Interviewer: The target is a predicted nucleotidyltransferase from Selenomonas ruminantium.

Target sequence: MMQINELMMDYVKELKKIYGHKLMRVSLFGSYARGDNRAYSDINVFVLVDGTENDLHDYSDRLYEMTVEFNMKNDVDVQTLVMSTEYYNKWKYVHPLILNIKDEEIRFYGSLA

Starting minibinder: ELSIKLPKFAKKFFKILDNGDKFDPAEILKEGKKAGGTATQDGDTVTISWEADGQDISLTLTETSITASVDGDSITQTLNQ

The two are predicted to dock like this:
């Protein structure tokens, strides 16, 4: 079975095909990031995309179709949470989900900021 | 600084919500001020306000809800009873 790090790097490659230069960050969060996952646990992936929430709608079908194929090929259950930079920067100090991600995330793509 | 203090305060309060712990307005006001916020109380409603990154940020807290506001937009979560 492929290690989580190799799986995440492969997923990042697919995400780059979809979002191109707008892809800002890809992080693992949840039980796999904490190390308390079980074999059948969801793999929670946070994806930050440059733009507005409306801009994200242009990508949603492609992301869904790619993620379904990725999950089938690798026998995993990646669950992807996508946010725009507009939404993230607005809510980052007070949104409970964003705060939790910031606490536990392991970044696989993007700068440290 | 606010980039650290504000998120730390927000996380602490959201844990009160998740755990169903007792809502104590006086303690929340104290903690909000320590986090660098302007803290006010109106009855059982507590509001802690900050300015960060050019934005007006507040948390408004009641026995049953948390509302986070940024520049007039808000999200609300209902507390467990």
């Amino acid at each position: 079975m492929m290690q989580i790090n190799e799986l995440m790097m492969d997923y990042v490659k697919e995400l780059k095909k979809i979002y191109g230069h707008k892809l800002m960050r890809v992080s693992l969060f949840g039980s796999y990031a904490r190390g308390d996952n079980r074999a059948y646990s969801d793999i929670n992936v946070f994806v930050l995309v440059d733009g507005t929430e409306n801009d994200l709608h242009d990508y949603s079908d492609r992301l869904y179709e790619m993620t379904v194929e990725f999950n089938m090929k690798n026998d995993v259950d990646v669950q992807t949470l996508v946010m725009s930079t507009e939404y993230y920067n607005k809510w980052k100090y007070v949104h409970p989900l964003i705060l939790n991600i910031k606490d536990e995330e392991i970044r696989f793509y993007g700068s440290l900021a | 600084e606010l980039s650290i203090k504000l998120p730390k305060f927000a996380k602490k309060f959201f844990k009160i919500l998740d755990n169903g712990d007792k809502f104590d307005p006086a303690e929340i006001l104290k903690e909000g001020k320590k986090a660098g916020g302007t803290a006010t109380q109106d009855g059982d409603t507590v509001t802690i306000s900050w300015e960060a990154d050019g934005q007006d940020i507040s948390l408004t807290l009641t026995e049953t809800s948390i509302t986070a506001s940024v520049d007039g937009d808000s999200i609300t979560q209902t507390l467990n009873q």

Designer: All structures and binding effects here are computed, not measured, and may be mistaken.

Interviewer: Would you expect D73→N to help this binder engage the target?

Designer: No, it should hinder engagement severely. D73, on the binder's fifth strand, forms a salt bridge with target K90. Asparagine is similar in size but uncharged, and the variant has no reliable docked position. Losing the charge pair probably contributes. We keep the starting design.

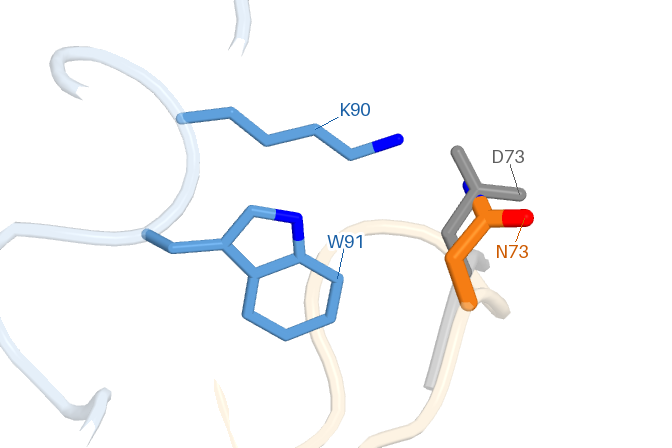
D73→N beside target K90 and W91, with the old side chain gray, the new one orange and target residues blue. Only one of the repeated predictions is pictured each time, with dashes for its possible hydrogen bonds; the description keeps to bonds found in a majority of the models.

Interviewer: Would F14→Y likely compromise the binder's hold?

Designer: Unlikely; the predicted hold tightens. F14, in the first helix, rests against target P96. Tyrosine keeps that contact, reaches target L99 and hydrogen-bonds to the backbone of target V94. The added hydroxyl seems to anchor an already useful ring. This becomes the working design.

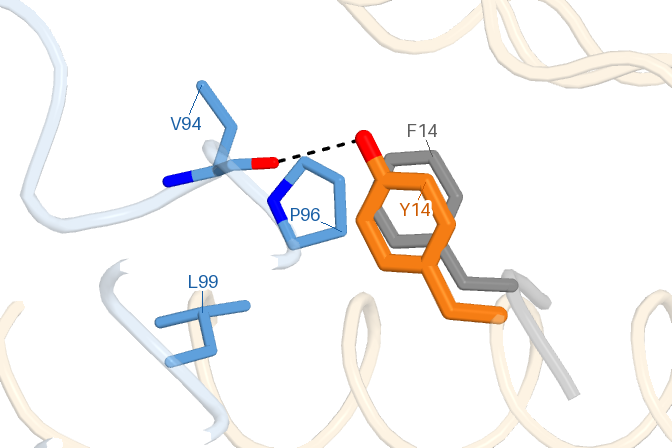
F14→Y with target V94, P96 and L99.

Interviewer: What's the effect of S3→T on binding?

Designer: Neutral, by prediction. Either residue at this early helix position lies against target Y93, so the extra methyl apparently adds little. S3 stays.

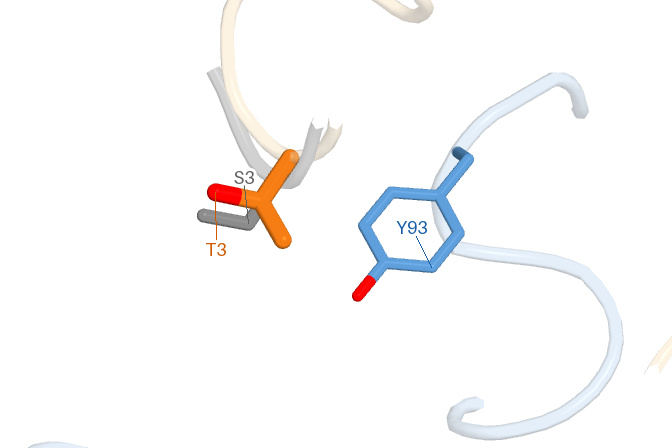
S3→T with target Y93.

Interviewer: Does Y14→D weaken or strengthen binding?

Designer: It weakens predicted binding sharply, leaving no trustworthy model of the complex. Aspartate is probably too short for tyrosine's hydrogen bond to target V94, and it puts a charge beside the nonpolar target residues P96 and L99.

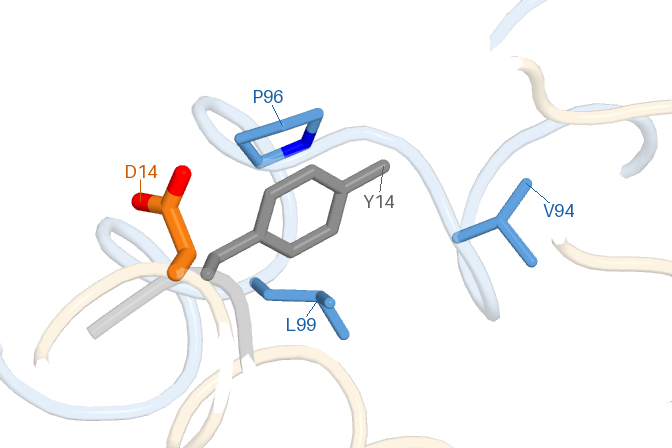
Y14→D with target V94, P96 and L99.

Interviewer: If you tried Y14→V, what would you anticipate?

Designer: A steep predicted decline, again without convincing docking. Valine is hydrophobic, but has neither the ring that meets target P96 nor the hydroxyl that reaches target V94. Since phenylalanine also docks, I infer that this position needs the reach and surface of an aromatic ring. Y14 stays.

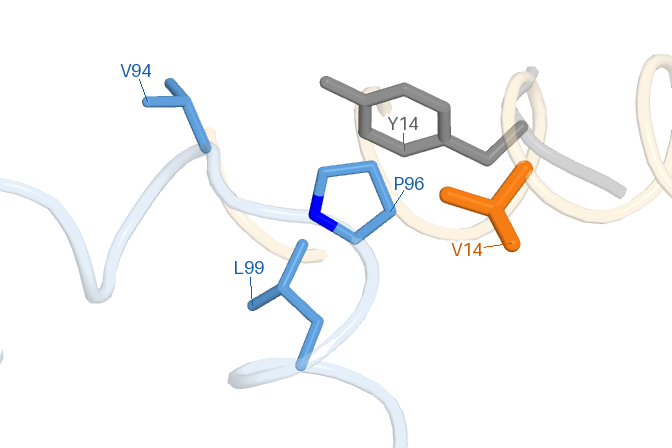
Y14→V with target V94, P96 and L99.

Interviewer: Is the V70→A variant worse at binding than the working design?

Designer: Yes, it is predicted to be worse. V70, on the fourth strand, sits against target K90 and W91. Alanine still touches both, presumably filling the space less well. Binder Q55 gains packing and a backbone hydrogen bond with target K90, and binder I57 meets target V94, but these don't compensate. We retain valine.

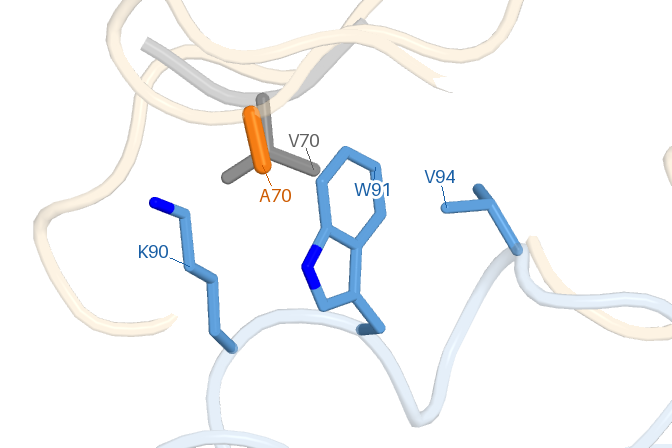
V70→A with target K90, W91 and V94.

Interviewer: Should A68→S help the binder engage?

Designer: No, it should be a major hindrance. A68, also on the fourth strand, contacts target V94, and with serine the binder has no dependable placement. A hydroxyl pressed against valine may give up water without finding a new hydrogen-bond partner. We keep alanine.

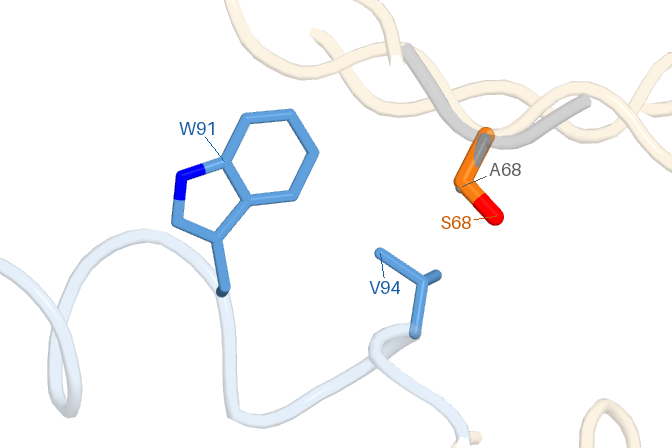
A68→S with target W91 and V94.

Interviewer: Is D73→M likely to compromise the hold?

Designer: Yes, it likely does. Methionine preserves aspartate's contacts with target K90 and W91 but cannot form the salt bridge. Both neutral replacements fare worse, suggesting that the charge matters. Methionine still docks, perhaps because its nonpolar chain suits those neighbors better than asparagine does. D73 stays.

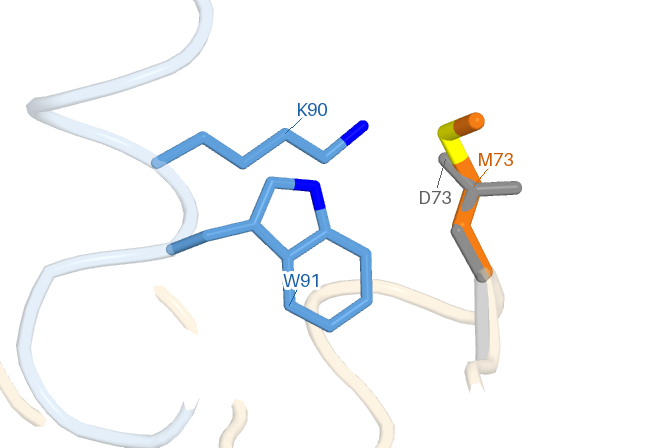
D73→M with target K90 and W91.

Interviewer: What does A52→Y do for binding?

Designer: Positive, in the prediction. Position 52, on the second strand, touches target Y93 before and after, while binder S3 loses its contact with that residue. A ring plausibly covers more of the target's tyrosine than a methyl can. Y52 joins the working design.

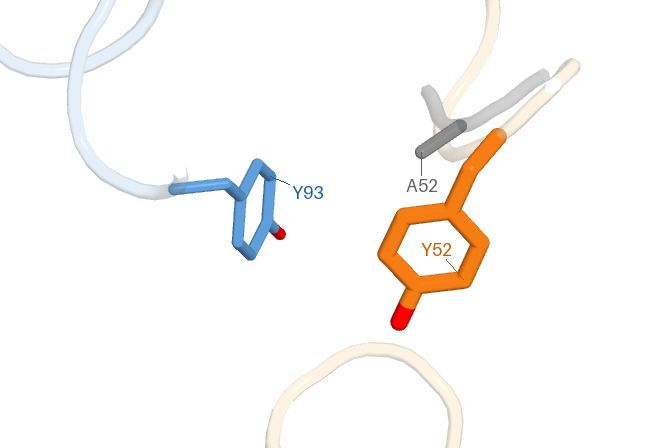
A52→Y with target Y93.

Interviewer: Does P7→Q strengthen binding or weaken it?

Designer: Neither; predicted binding is steady. Glutamine keeps this helix proline's contacts with target Y93 and L99 and adds a hydrogen bond to target K102, while binder S3 regains Y93. A bond between flexible side chains may gain little over their bonds to water. P7 stays.

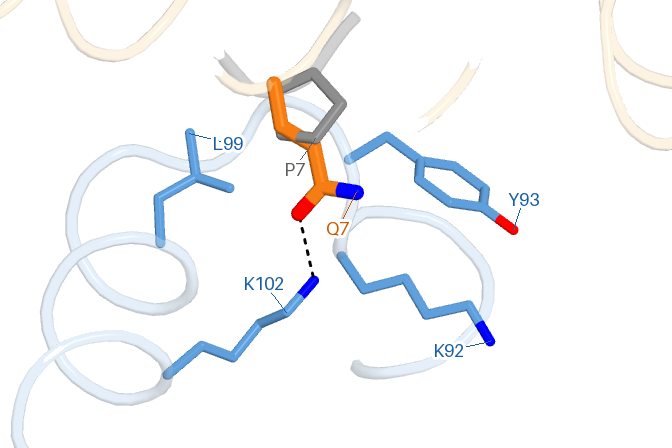
P7→Q with target K92, Y93, L99 and K102.

Interviewer: What would you anticipate from Q55→N, L59→I and I75→K together?

Designer: A large predicted decline, with no credible bound arrangement. On the third strand, Q55 only grazes target N89, K90 and Y93, while L59 contacts target V94. I75, on the fifth, lies against target W91 and H95. Lysine could bring an unwelcome charge there, and isoleucine's branching could disturb the fit at V94, but I can't separate the effects. We take none of them.

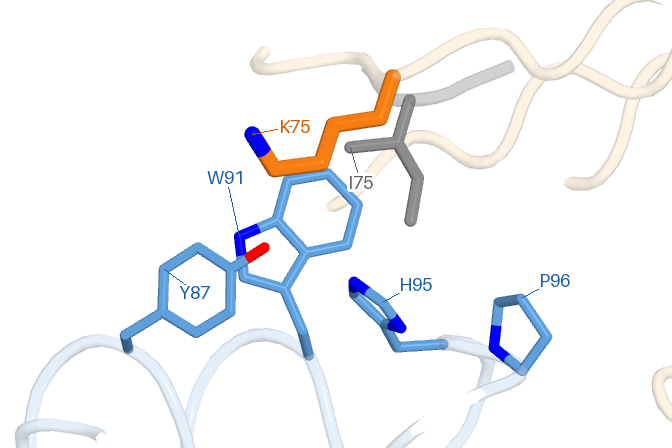
I75→K with target Y87, W91, H95 and P96.

Interviewer: Does the L59→D variant bind worse than the working design?

Designer: Yes, far worse by prediction, and its placement becomes uncertain. Leucine gives target V94 a nonpolar partner. Aspartate would probably bury a charge there, which could also unsettle the binder's own fold. L59 stays.

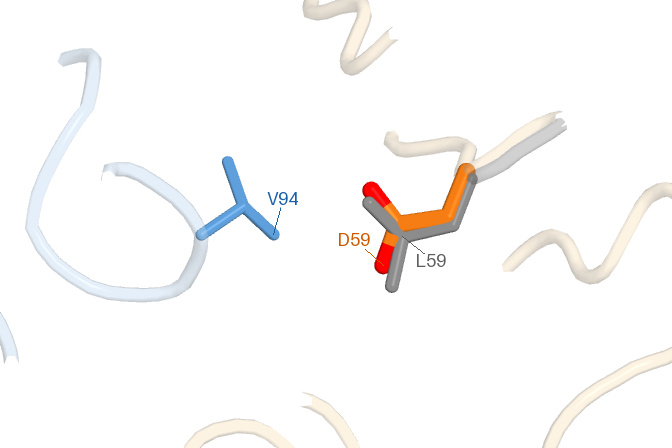
L59→D with target V94, the variant laid onto the earlier design's pose.

Interviewer: Would you expect L6→V, I57→T and A68→P together to help engagement?

Designer: No, they should hinder it. Position 6, in the first helix, still touches target Y93, and position 68 still touches target V94. On the third strand, T57 settles against V94, where isoleucine only brushed V94 and Y93. Binder S3 regains Y93, but the binder's loop residue D53 loses its hydrogen bond and packing there. That loss, or proline straining a strand, could explain the decline, though no substitution is isolated. All are dropped.

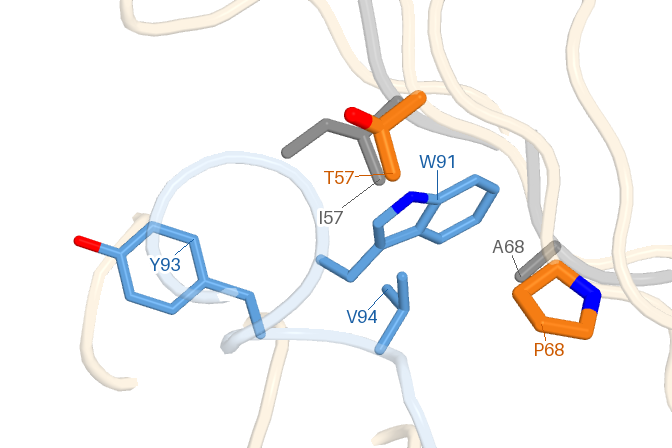
A68→P and I57→T with target W91, Y93 and V94.

Interviewer: Would I75→A likely loosen the hold?

Designer: Yes, it is expected to. Isoleucine spans target W91 and H95, whereas alanine reaches only W91. Covering both rings seems to take a larger nonpolar side chain, so we keep I75.

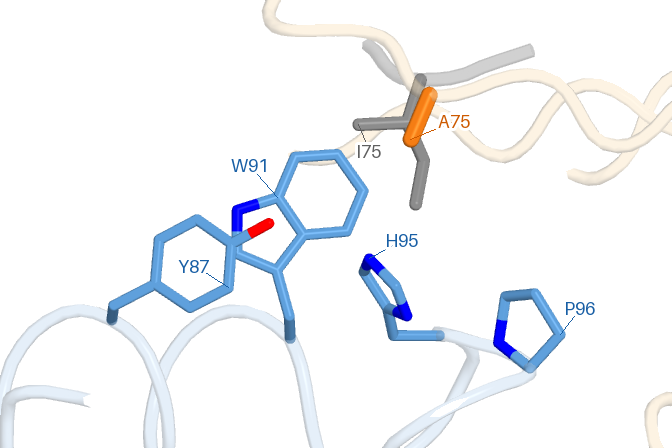
I75→A with target Y87, W91, H95 and P96.

Interviewer: And the effect of L6→I?

Designer: Positive, as modelled. Both isomers lie against target Y93, and binder Q55 gains a hydrogen bond to the backbone of target K90. The altered branching may subtly reseat the binder, but the contacts at position 6 don't explain the gain. I6 enters the working design.

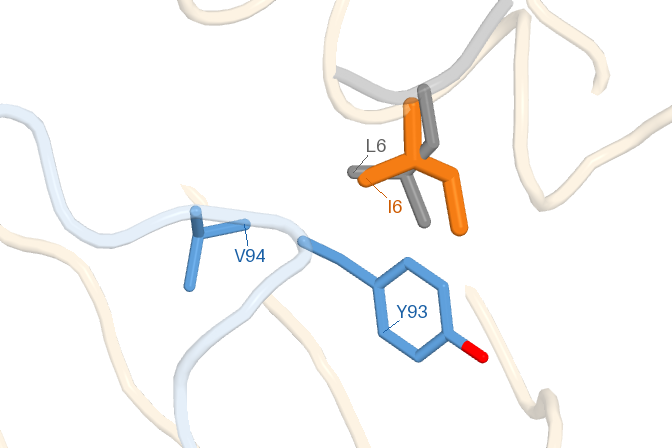
L6→I with target Y93 and V94.

Interviewer: Do E1→S, S3→A and Q55→L together weaken or strengthen binding?

Designer: They strengthen it in the prediction. Position 1 has no lasting target contact either way, and position 3 only skims target Y93. L55 trades glutamine's backbone hydrogen bond for packing against target K90 and Y93, and nearby binder I57 now engages target Y93 and V94. A broader nonpolar patch is a plausible cause, though leucine isn't tested alone. All three carry forward.

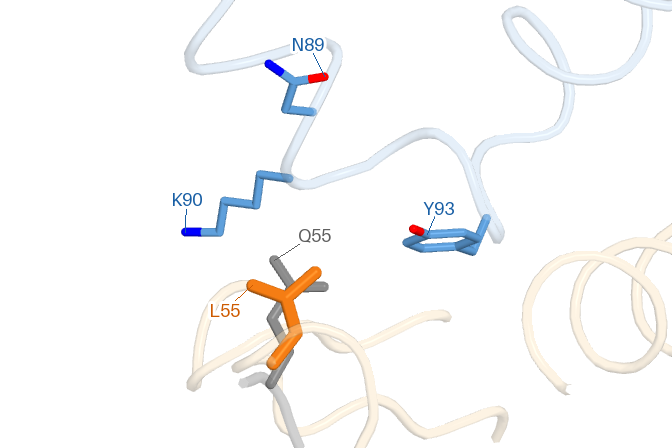
Q55→L with target N89, K90 and Y93.

Interviewer: If you tried P7→F, what outcome would you anticipate?

Designer: A predicted decline. Proline contacts target Y93 and L99; phenylalanine keeps L99 but leaves Y93 for target K102. Binder A3 picks up Y93 and binder Y14 picks up L99, without making up the difference. Glutamine preserved the Y93 contact and was tolerated, so that contact may be what matters here. We keep proline.

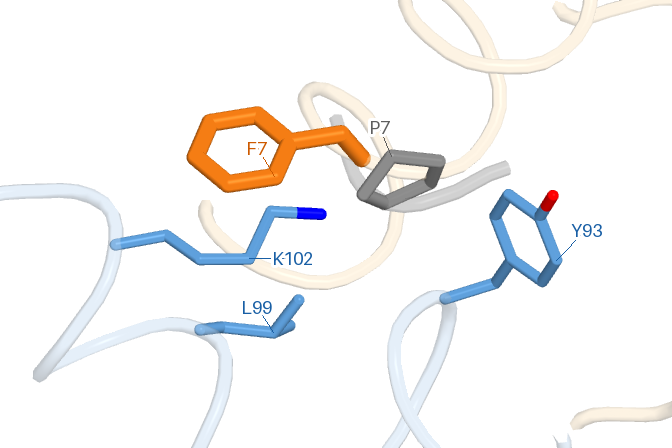
P7→F with target Y93, L99 and K102.

Interviewer: Is the A10→V variant a worse binder than the working design?

Designer: Yes, it is predicted to be much worse. A10, in the first helix, sits just at the edge of contact with target Y93, V94 and L99. Valine presses on V94 and L99, but binder Y14 loses its hydrogen bond to V94, and binder I57 and L59 lose their contacts with it. The added bulk seems to wedge the surfaces apart. A10 stays.

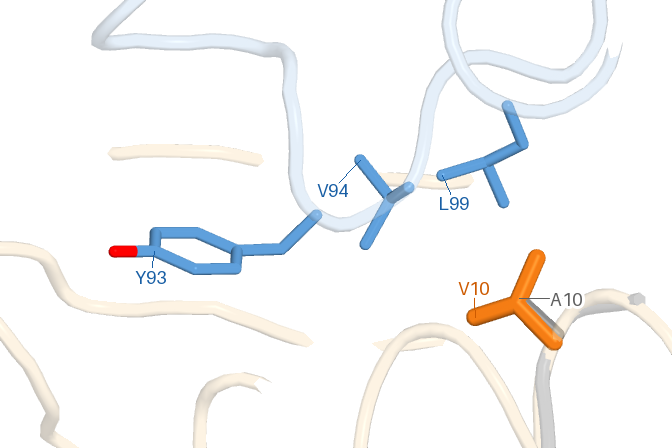
A10→V with target Y93, V94 and L99.

Interviewer: Would you expect L55→P, D73→N and S74→R together to help engagement?

Designer: No, they should hinder it badly. The binder shifts on the target, with P55 meeting target W91 instead of K90 and Y93. N73 loses the K90 salt bridge and only brushes target Y87. On the fifth strand, S74's faint contact with W91 disappears with arginine. Binder D53 and I57 both let go of Y93, hydrogen bond included. D73→N was damaging alone in an earlier design, but the others may contribute. None is kept.

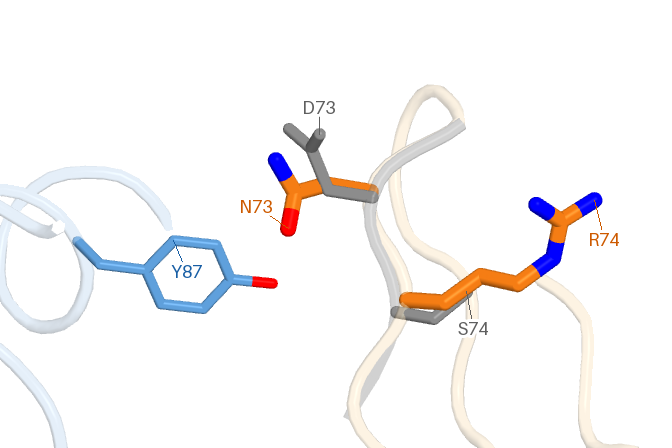
D73→N and S74→R with target Y87, the old binder laid onto the new pose.

Interviewer: Which design comes out best overall?

Designer: The one carrying E1→S, S3→A, L6→I, F14→Y, A52→Y and Q55→L. It is predicted to bind far better than the start, with a confidently modelled interface.

Final sequence: SLAIKIPKFAKKFYKILDNGDKFDPAEILKEGKKAGGTATQDGDTVTISWEYDGLDISLTLTETSITASVDGDSITQTLNQ

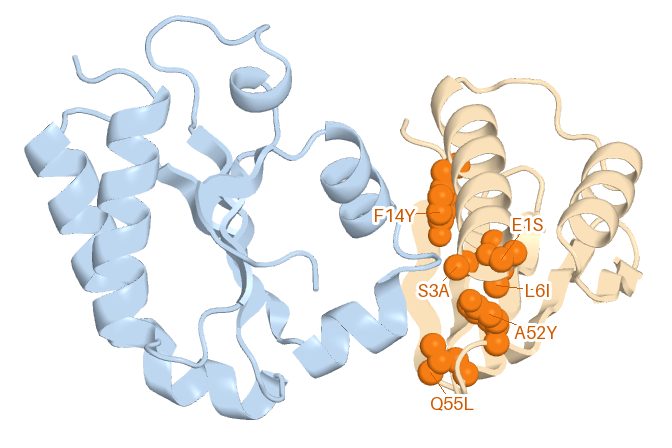
The final complex, with the target pale blue, the binder pale orange and side chains that differ from the start as orange spheres.

Interviewer: What does this target want from a binder?

Designer: The predictions favor a closely fitted, mostly nonpolar surface around target Y93 and V94. Binder I6, P7, Y52, L55 and I57 surround Y93, and D53 hydrogen-bonds to it. Binder I57, L59 and A68 meet V94. Position 14 does best with tyrosine, whose ring covers target P96 while its hydroxyl reaches the V94 backbone. Binder V70 and I75 supply hydrophobic bulk at target W91, with I75 extending to target H95.

Salt bridges flank this patch. An acidic residue is favored at binder position 73, opposite target K90. Binder K11 pairs with target D103, though no round tests that pairing.

The predictions argue against shrinking positions 14, 70 or 75, putting charge at 14 or 59, adding a hydroxyl at 68, or neutralizing 73. They also disfavor phenylalanine at 7 and extra bulk at 10, where a new contact can cost the neighbors theirs.